# Mutating a nanobody against an XRE-family regulator

The target is a transcriptional regulator with an XRE-family HTH domain, from Streptosporangiaceae.

Target sequence: MTTRQVVAPGRLNQNPKAVRRQRLIAGLSQKALAEKAGVSANHMCNIERGHRSASVEMLHRIATALECDIEGLLAE

Starting nanobody, numbered sequentially along the chain: QVQLVESGGGLVQAGGSLRLSCAASGRTFSIELMGWFRQAPGKEREFVAVVDWDDGSPDYAHSVKGRFTISRDNAKNTVYLQMNSLKPEDTAVYYCAVFPRDSTGRDYRYWGQGTQVTVSS

All structures and binding outcomes here are computed predictions, untested by experiment.

## Step 1: D52→Y, Y108→A

Against the template (the best design so far, initially the starting nanobody), D52→Y with Y108→A gives a predicted loss in affinity. In CDR2, D52 forms salt bridges with target K17 and R21, whereas the uncharged tyrosine only rests against R21. CDR3 position 108 makes no stable contact either way. The lost bridges may matter, but neither mutation is isolated.

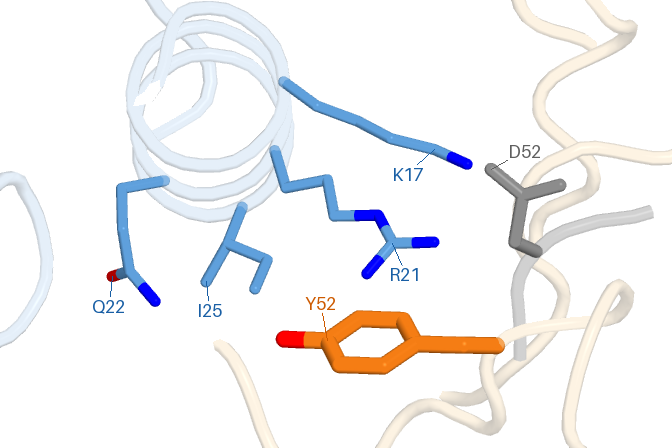
D52→Y near target K17, R21, Q22 and I25, with the old side chain gray, the new one orange and target residues blue. Each close-up shows one of several predicted models, with close polar atoms joined by dashes; some don't hold up in repeat predictions, and the text doesn't count them.

## Step 2: D59→E, F99→L

In brief, predicted binding with D59→E and F99→L is far worse. In the template, CDR2's D59 lies against target R21 and hydrogen-bonds to Q22, while CDR3's F99 covers target L24. The variant cannot be placed reliably, so the longer acid and the smaller hydrophobe both remain suspects.

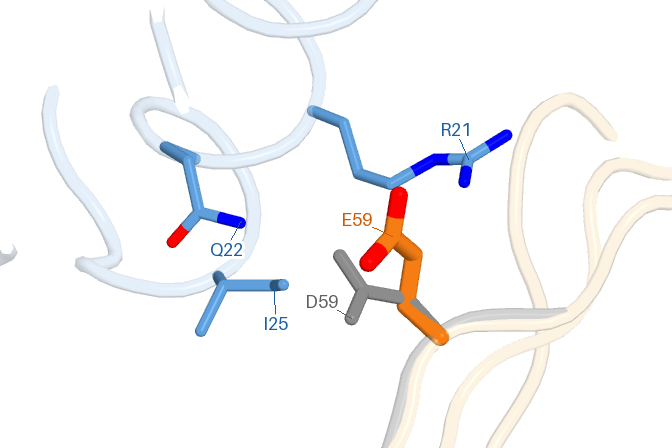
D59→E near target R21, Q22 and I25, with the variant overlaid on the earlier pose.

## Step 3: D55→S, D59→P

With D55→S and D59→P in place, the target is predicted to be engaged far worse than by the template. No dependable pose emerges. Serine lacks the charge that pairs CDR2's D55 with target K17, and proline cannot reproduce D59's hydrogen bond to Q22 and may strain the backbone.

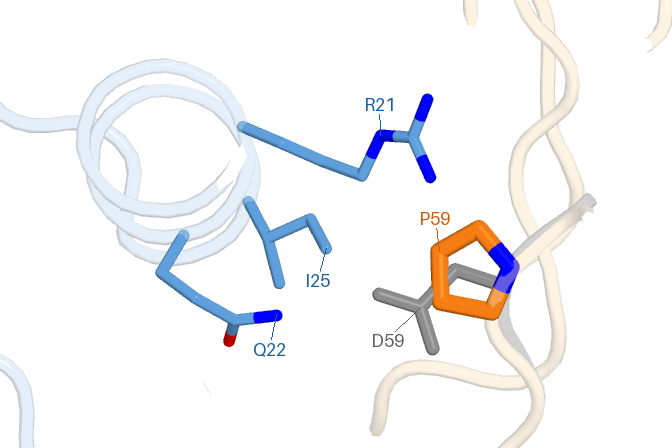
D59→P near target R21, Q22 and I25, with the variant overlaid on the earlier pose.

## Step 4: L33→W

The L33→W variant is predicted to bind worse than the template. CDR1's L33 sits against target L24, and tryptophan spreads onto K17, R20 and R21 too. The pose moves: binder D59 gains a salt bridge with R21, but E32 loses its packing on R20 and binder R101 approaches the like-charged K17. The ring's bulk appears to unseat the interface.

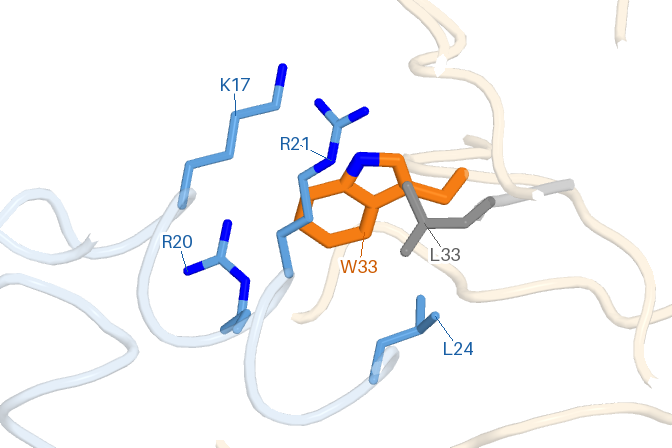
L33→W near target K17, R20, R21 and L24.

## Step 5: L33→I, V50→I

L33→I with V50→I brings essentially no change in predicted affinity. I33 still meets target L24, and CDR2's I50 adds R21 to valine's contact with I25. Binder S57 gains a backbone hydrogen bond to R21, D59 a salt bridge with R21, and D107 contact with Q30. These similar aliphatic side chains seem tolerated, but the template stays.

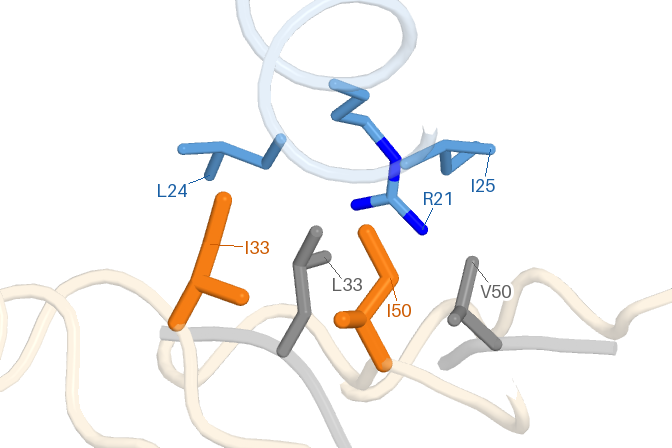
L33→I and V50→I near target R21, L24 and I25.

## Step 6: D55→E

In a word, the binding prediction for D55→E is worse. Both acids form a salt bridge with target K17, so the contacts do not explain it. Perhaps the longer, more flexible glutamate fits this part of CDR2 less well.

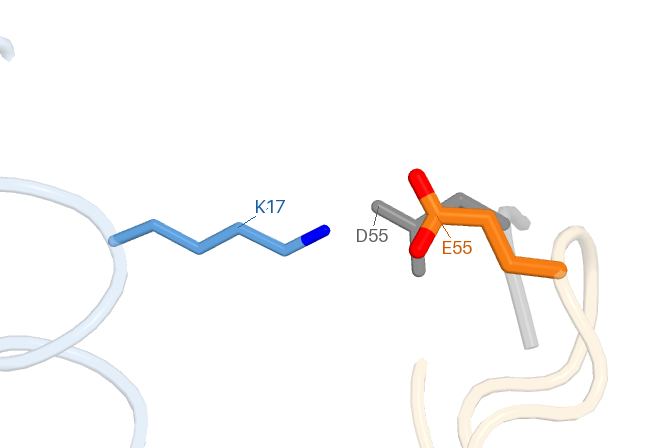
D55→E near target K17.

## Step 7: D52→S, D59→S

With D52→S and D59→S in place, modelled binding is about as good as the template's. S52 replaces two salt bridges with a hydrogen bond to target R21, while S59 only grazes R21 and loses Q22. Binder D54 now pairs with K17, which may compensate. Neither aspartate appears indispensable, though the template is unchanged.

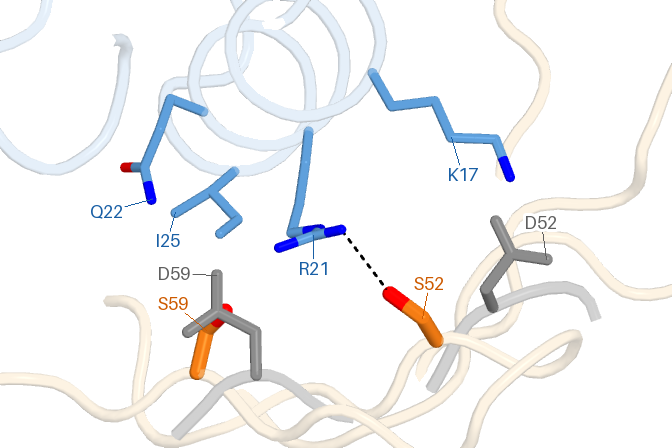
D59→S and D52→S near target K17, R21, Q22 and I25.

## Step 8: F99→L, R109→K

The variant with F99→L and R109→K, both in CDR3, is predicted to bind worse. L99 merely brushes target R20 and L24, and K109 loses arginine's faint contacts with L24, I25 and G27. The nanobody repositions, and its E32 stops packing on R20. New contacts from binder D59 to R21, D107 to S29 and Y108 to L24 apparently cannot make up the difference.

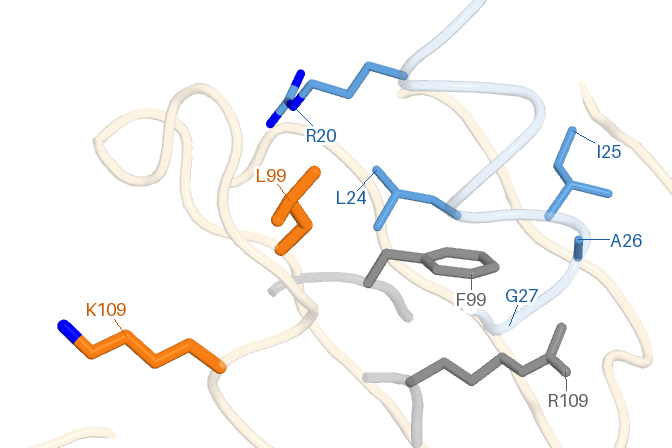
F99→L and R109→K near target R20, L24, I25, A26 and G27.

## Step 9: D52→Y

D52→Y alone gives a large predicted loss in affinity, with no trustworthy pose. Since serine is tolerated here in step 7, the ring's bulk beside target K17 and R21 probably matters beyond the lost charge. Why the loss is milder alongside Y108→A in step 1 is unclear.

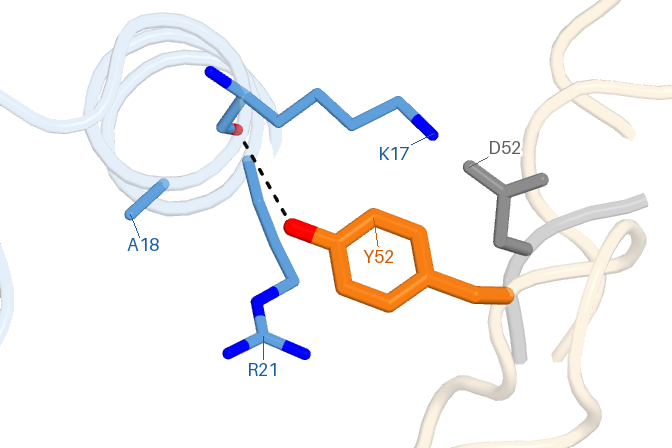
D52→Y near target K17, A18 and R21.

## Step 10: R109→K

In a word, the predicted effect of R109→K on binding is neutral, and the template stays. Lysine keeps the charge and light contact with target L24 and G27, losing only the faint touch on I25. This points to F99→L as the likelier cause of the loss in step 8.

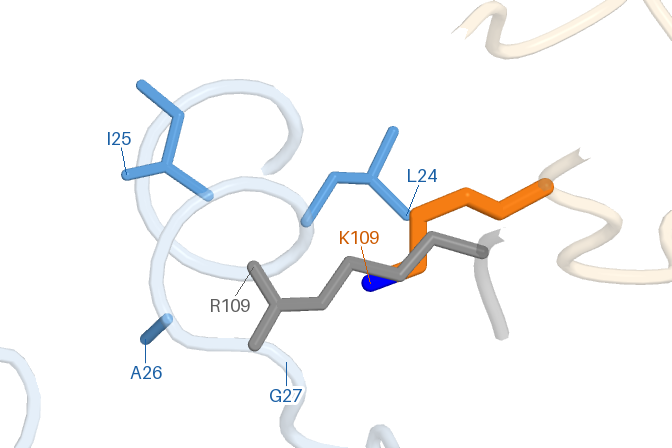
R109→K near target L24, I25, A26 and G27.

## Step 11: D52→Y, D59→G

With D52→Y and D59→G in place, the target is predicted to be engaged far worse. Both acids facing target R21 are gone, and no reliable complex is found. Tyrosine alone does comparable damage, so little can be inferred about glycine.

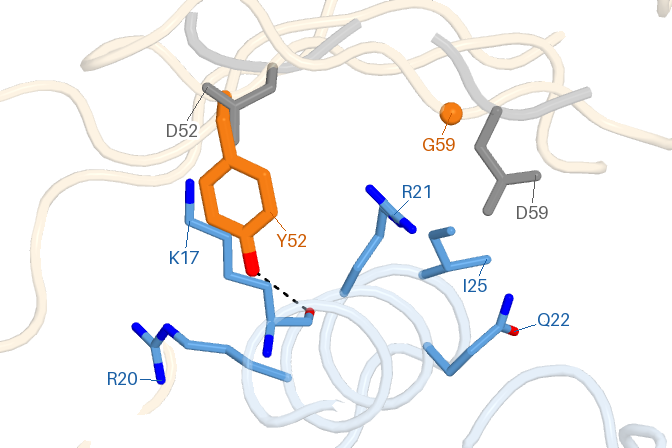
D52→Y and D59→G near target K17, R20, R21, Q22 and I25.

## Step 12: S103→Q

The S103→Q variant is predicted to bind better and becomes the template. Neither side chain at this CDR3 position holds a lasting contact with the target, so the contacts leave the gain unexplained. An effect on loop shape is possible.

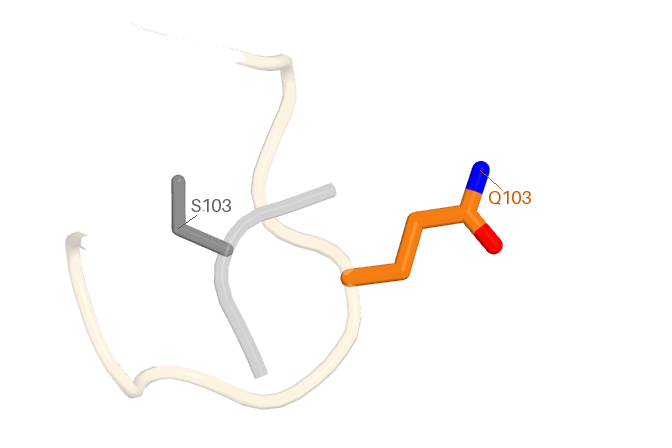
S103→Q, with the old binder overlaid on the new pose and no target residue close enough to draw.

## Step 13: D52→E, S57→A

D52→E with S57→A gives a predicted gain in affinity. In the current template, D52 bridges only to target K17, whereas E52 lies along K17 and bridges to R21. Alanine gives up S57's slight touch on R21, and framework F37 gains contact with target I25. Glutamate's reach plausibly suits these long basic side chains, though credit belongs to the pair. Both CDR2 mutations carry forward.

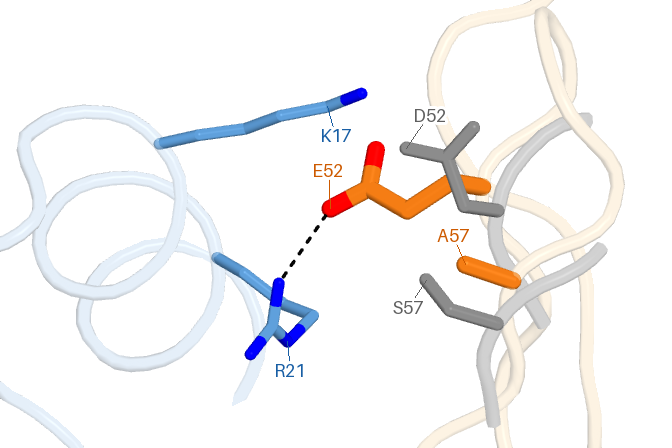
D52→E and S57→A near target K17 and R21.

## Step 14: F99→W, Y108→P

In a word, predicted binding with F99→W and Y108→P is better. W99 covers target L24 as phenylalanine does, position 108 still has no stable contact, and binder R109 loses a hydrogen bond to L24's backbone. The broader ring may bury L24 more fully, or proline may stiffen CDR3. Both mutations join the template.

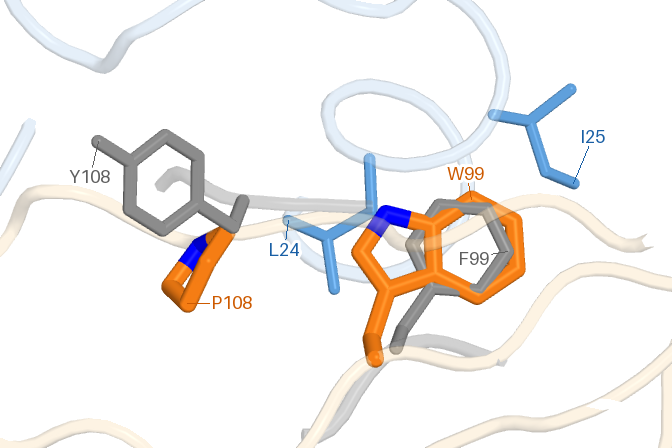
F99→W and Y108→P near target L24 and I25.

## Step 15: L33→F, V50→I

With L33→F and V50→I in place, modelled binding is far worse than the template's. L33 now contacts target R21 and L24, but phenylalanine keeps only L24. I50 meets R21 and I25 just as valine does, and binder E52 gains a salt bridge with K17. These modest changes hardly explain so large a drop.

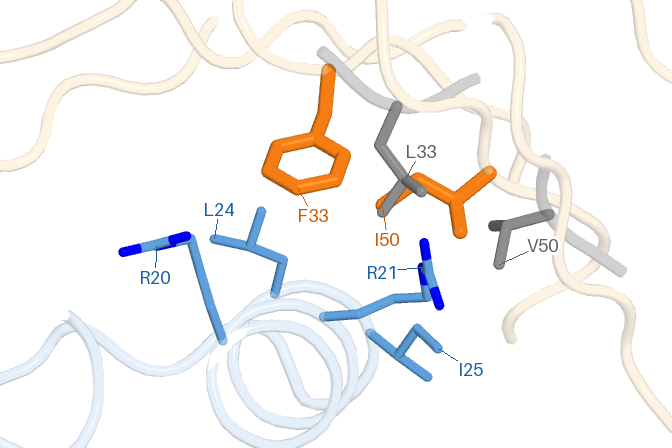
L33→F and V50→I near target R20, R21, L24 and I25.

## Step 16: L33→F, A57→S

The variant with L33→F and A57→S is predicted to bind far worse. F33 retains target R21 and L24, and position 57 stays out of steady contact. However, binder E32 loses its packing on R20 and D55 its bridge to K17. E32's loss echoes step 4, suggesting that a ring at 33 disturbs its neighbors.

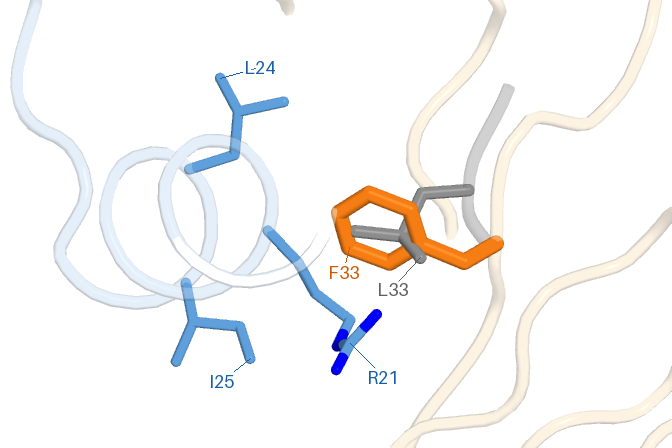
L33→F near target R21, L24 and I25.

## Step 17: L33→F, E52→D

L33→F with E52→D gives a large predicted loss in affinity. Both template residues contact target R21, with L33 also on L24 and E52 on K17. The variant has no credible pose, so the effects of the ring and the shorter acid cannot be separated.

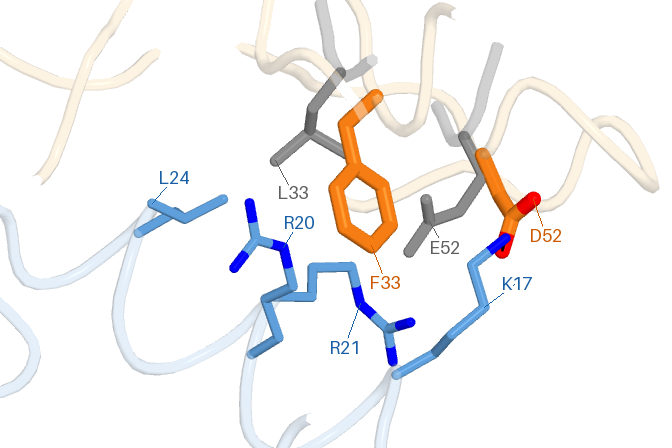
L33→F and E52→D near target K17, R20, R21 and L24.

## Step 18: V50→I, E52→D

In brief, predicted binding with V50→I and E52→D is far worse. I50 keeps valine's contacts with target R21 and I25, but D52 bridges to K17 and leaves R21. Binder F37 loses I25, and the bridges from D55 to K17 and D59 to R21 disappear. Isoleucine is tolerated in step 5, so the shorter acid is the likelier cause, though the template differs.

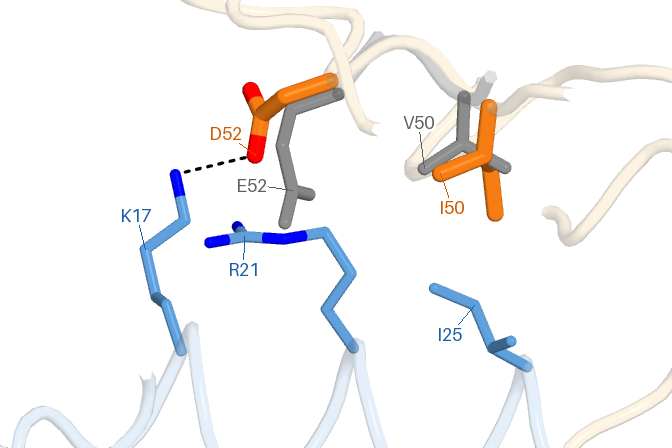
E52→D and V50→I near target K17, R21 and I25.

## Step 19: L33→F

With only L33→F in place, the target is predicted to be engaged far worse, and no reliable pose remains. This mutation alone could account for steps 15 to 17. Leucine's site against target R21 and L24 seems ill suited to a rigid, flat ring.

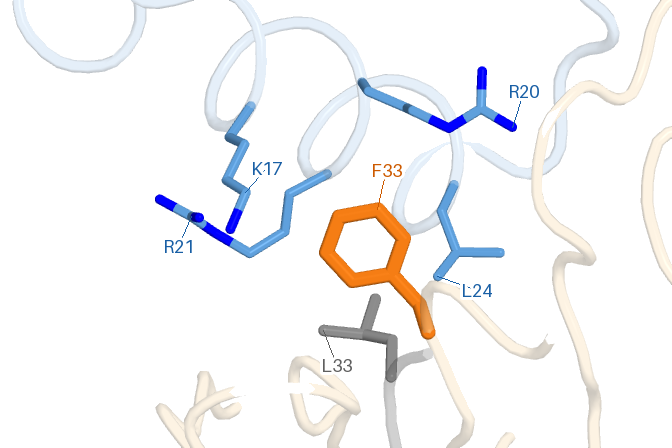
L33→F near target K17, R20, R21 and L24.

## The final design

The best design is the template from step 14, carrying D52→E, S57→A, F99→W, S103→Q and Y108→P. It is predicted to bind far better than the start, with a confidently modelled interface.

Final sequence: QVQLVESGGGLVQAGGSLRLSCAASGRTFSIELMGWFRQAPGKEREFVAVVEWDDGAPDYAHSVKGRFTISRDNAKNTVYLQMNSLKPEDTAVYYCAVWPRDQTGRDPRYWGQGTQVTVSS

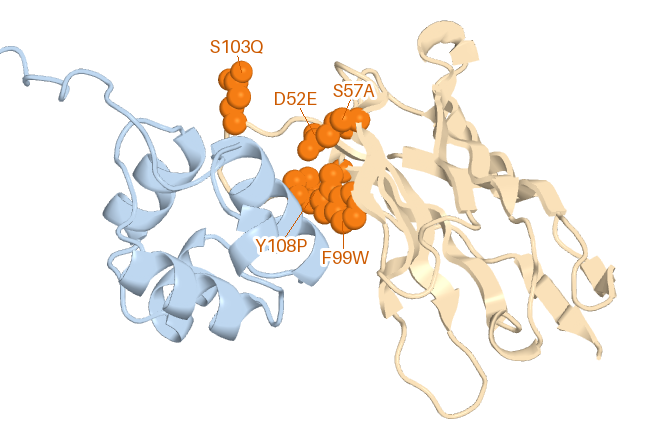
The whole final complex, with the target pale blue, the binder pale orange and side chains that differ from the start as orange spheres.

## What this target wants

The predictions favor acids facing the target's helical K17, R20, R21 and R23. Binder E32 pairs with R20, D55 with K17, E52 and D59 with R21, and D107 with R20 and R23. Length seems to matter, with aspartate preferred at 55 and glutamate at 52, the latter tested alongside other mutations. Hydrogen bonds from binder D59 to Q22 and framework H62 to the target's loop residue D69 complete the polar contacts.

They also favor hydrophobic cover for target L24 and I25: an aliphatic residue at binder 33 and an aromatic at 99 for L24, and F37, F47 and V50 for I25. They argue against aromatics at 33, tyrosine at 52 and probably leucine at 99. Extra contacts alone do not ensure better predicted binding.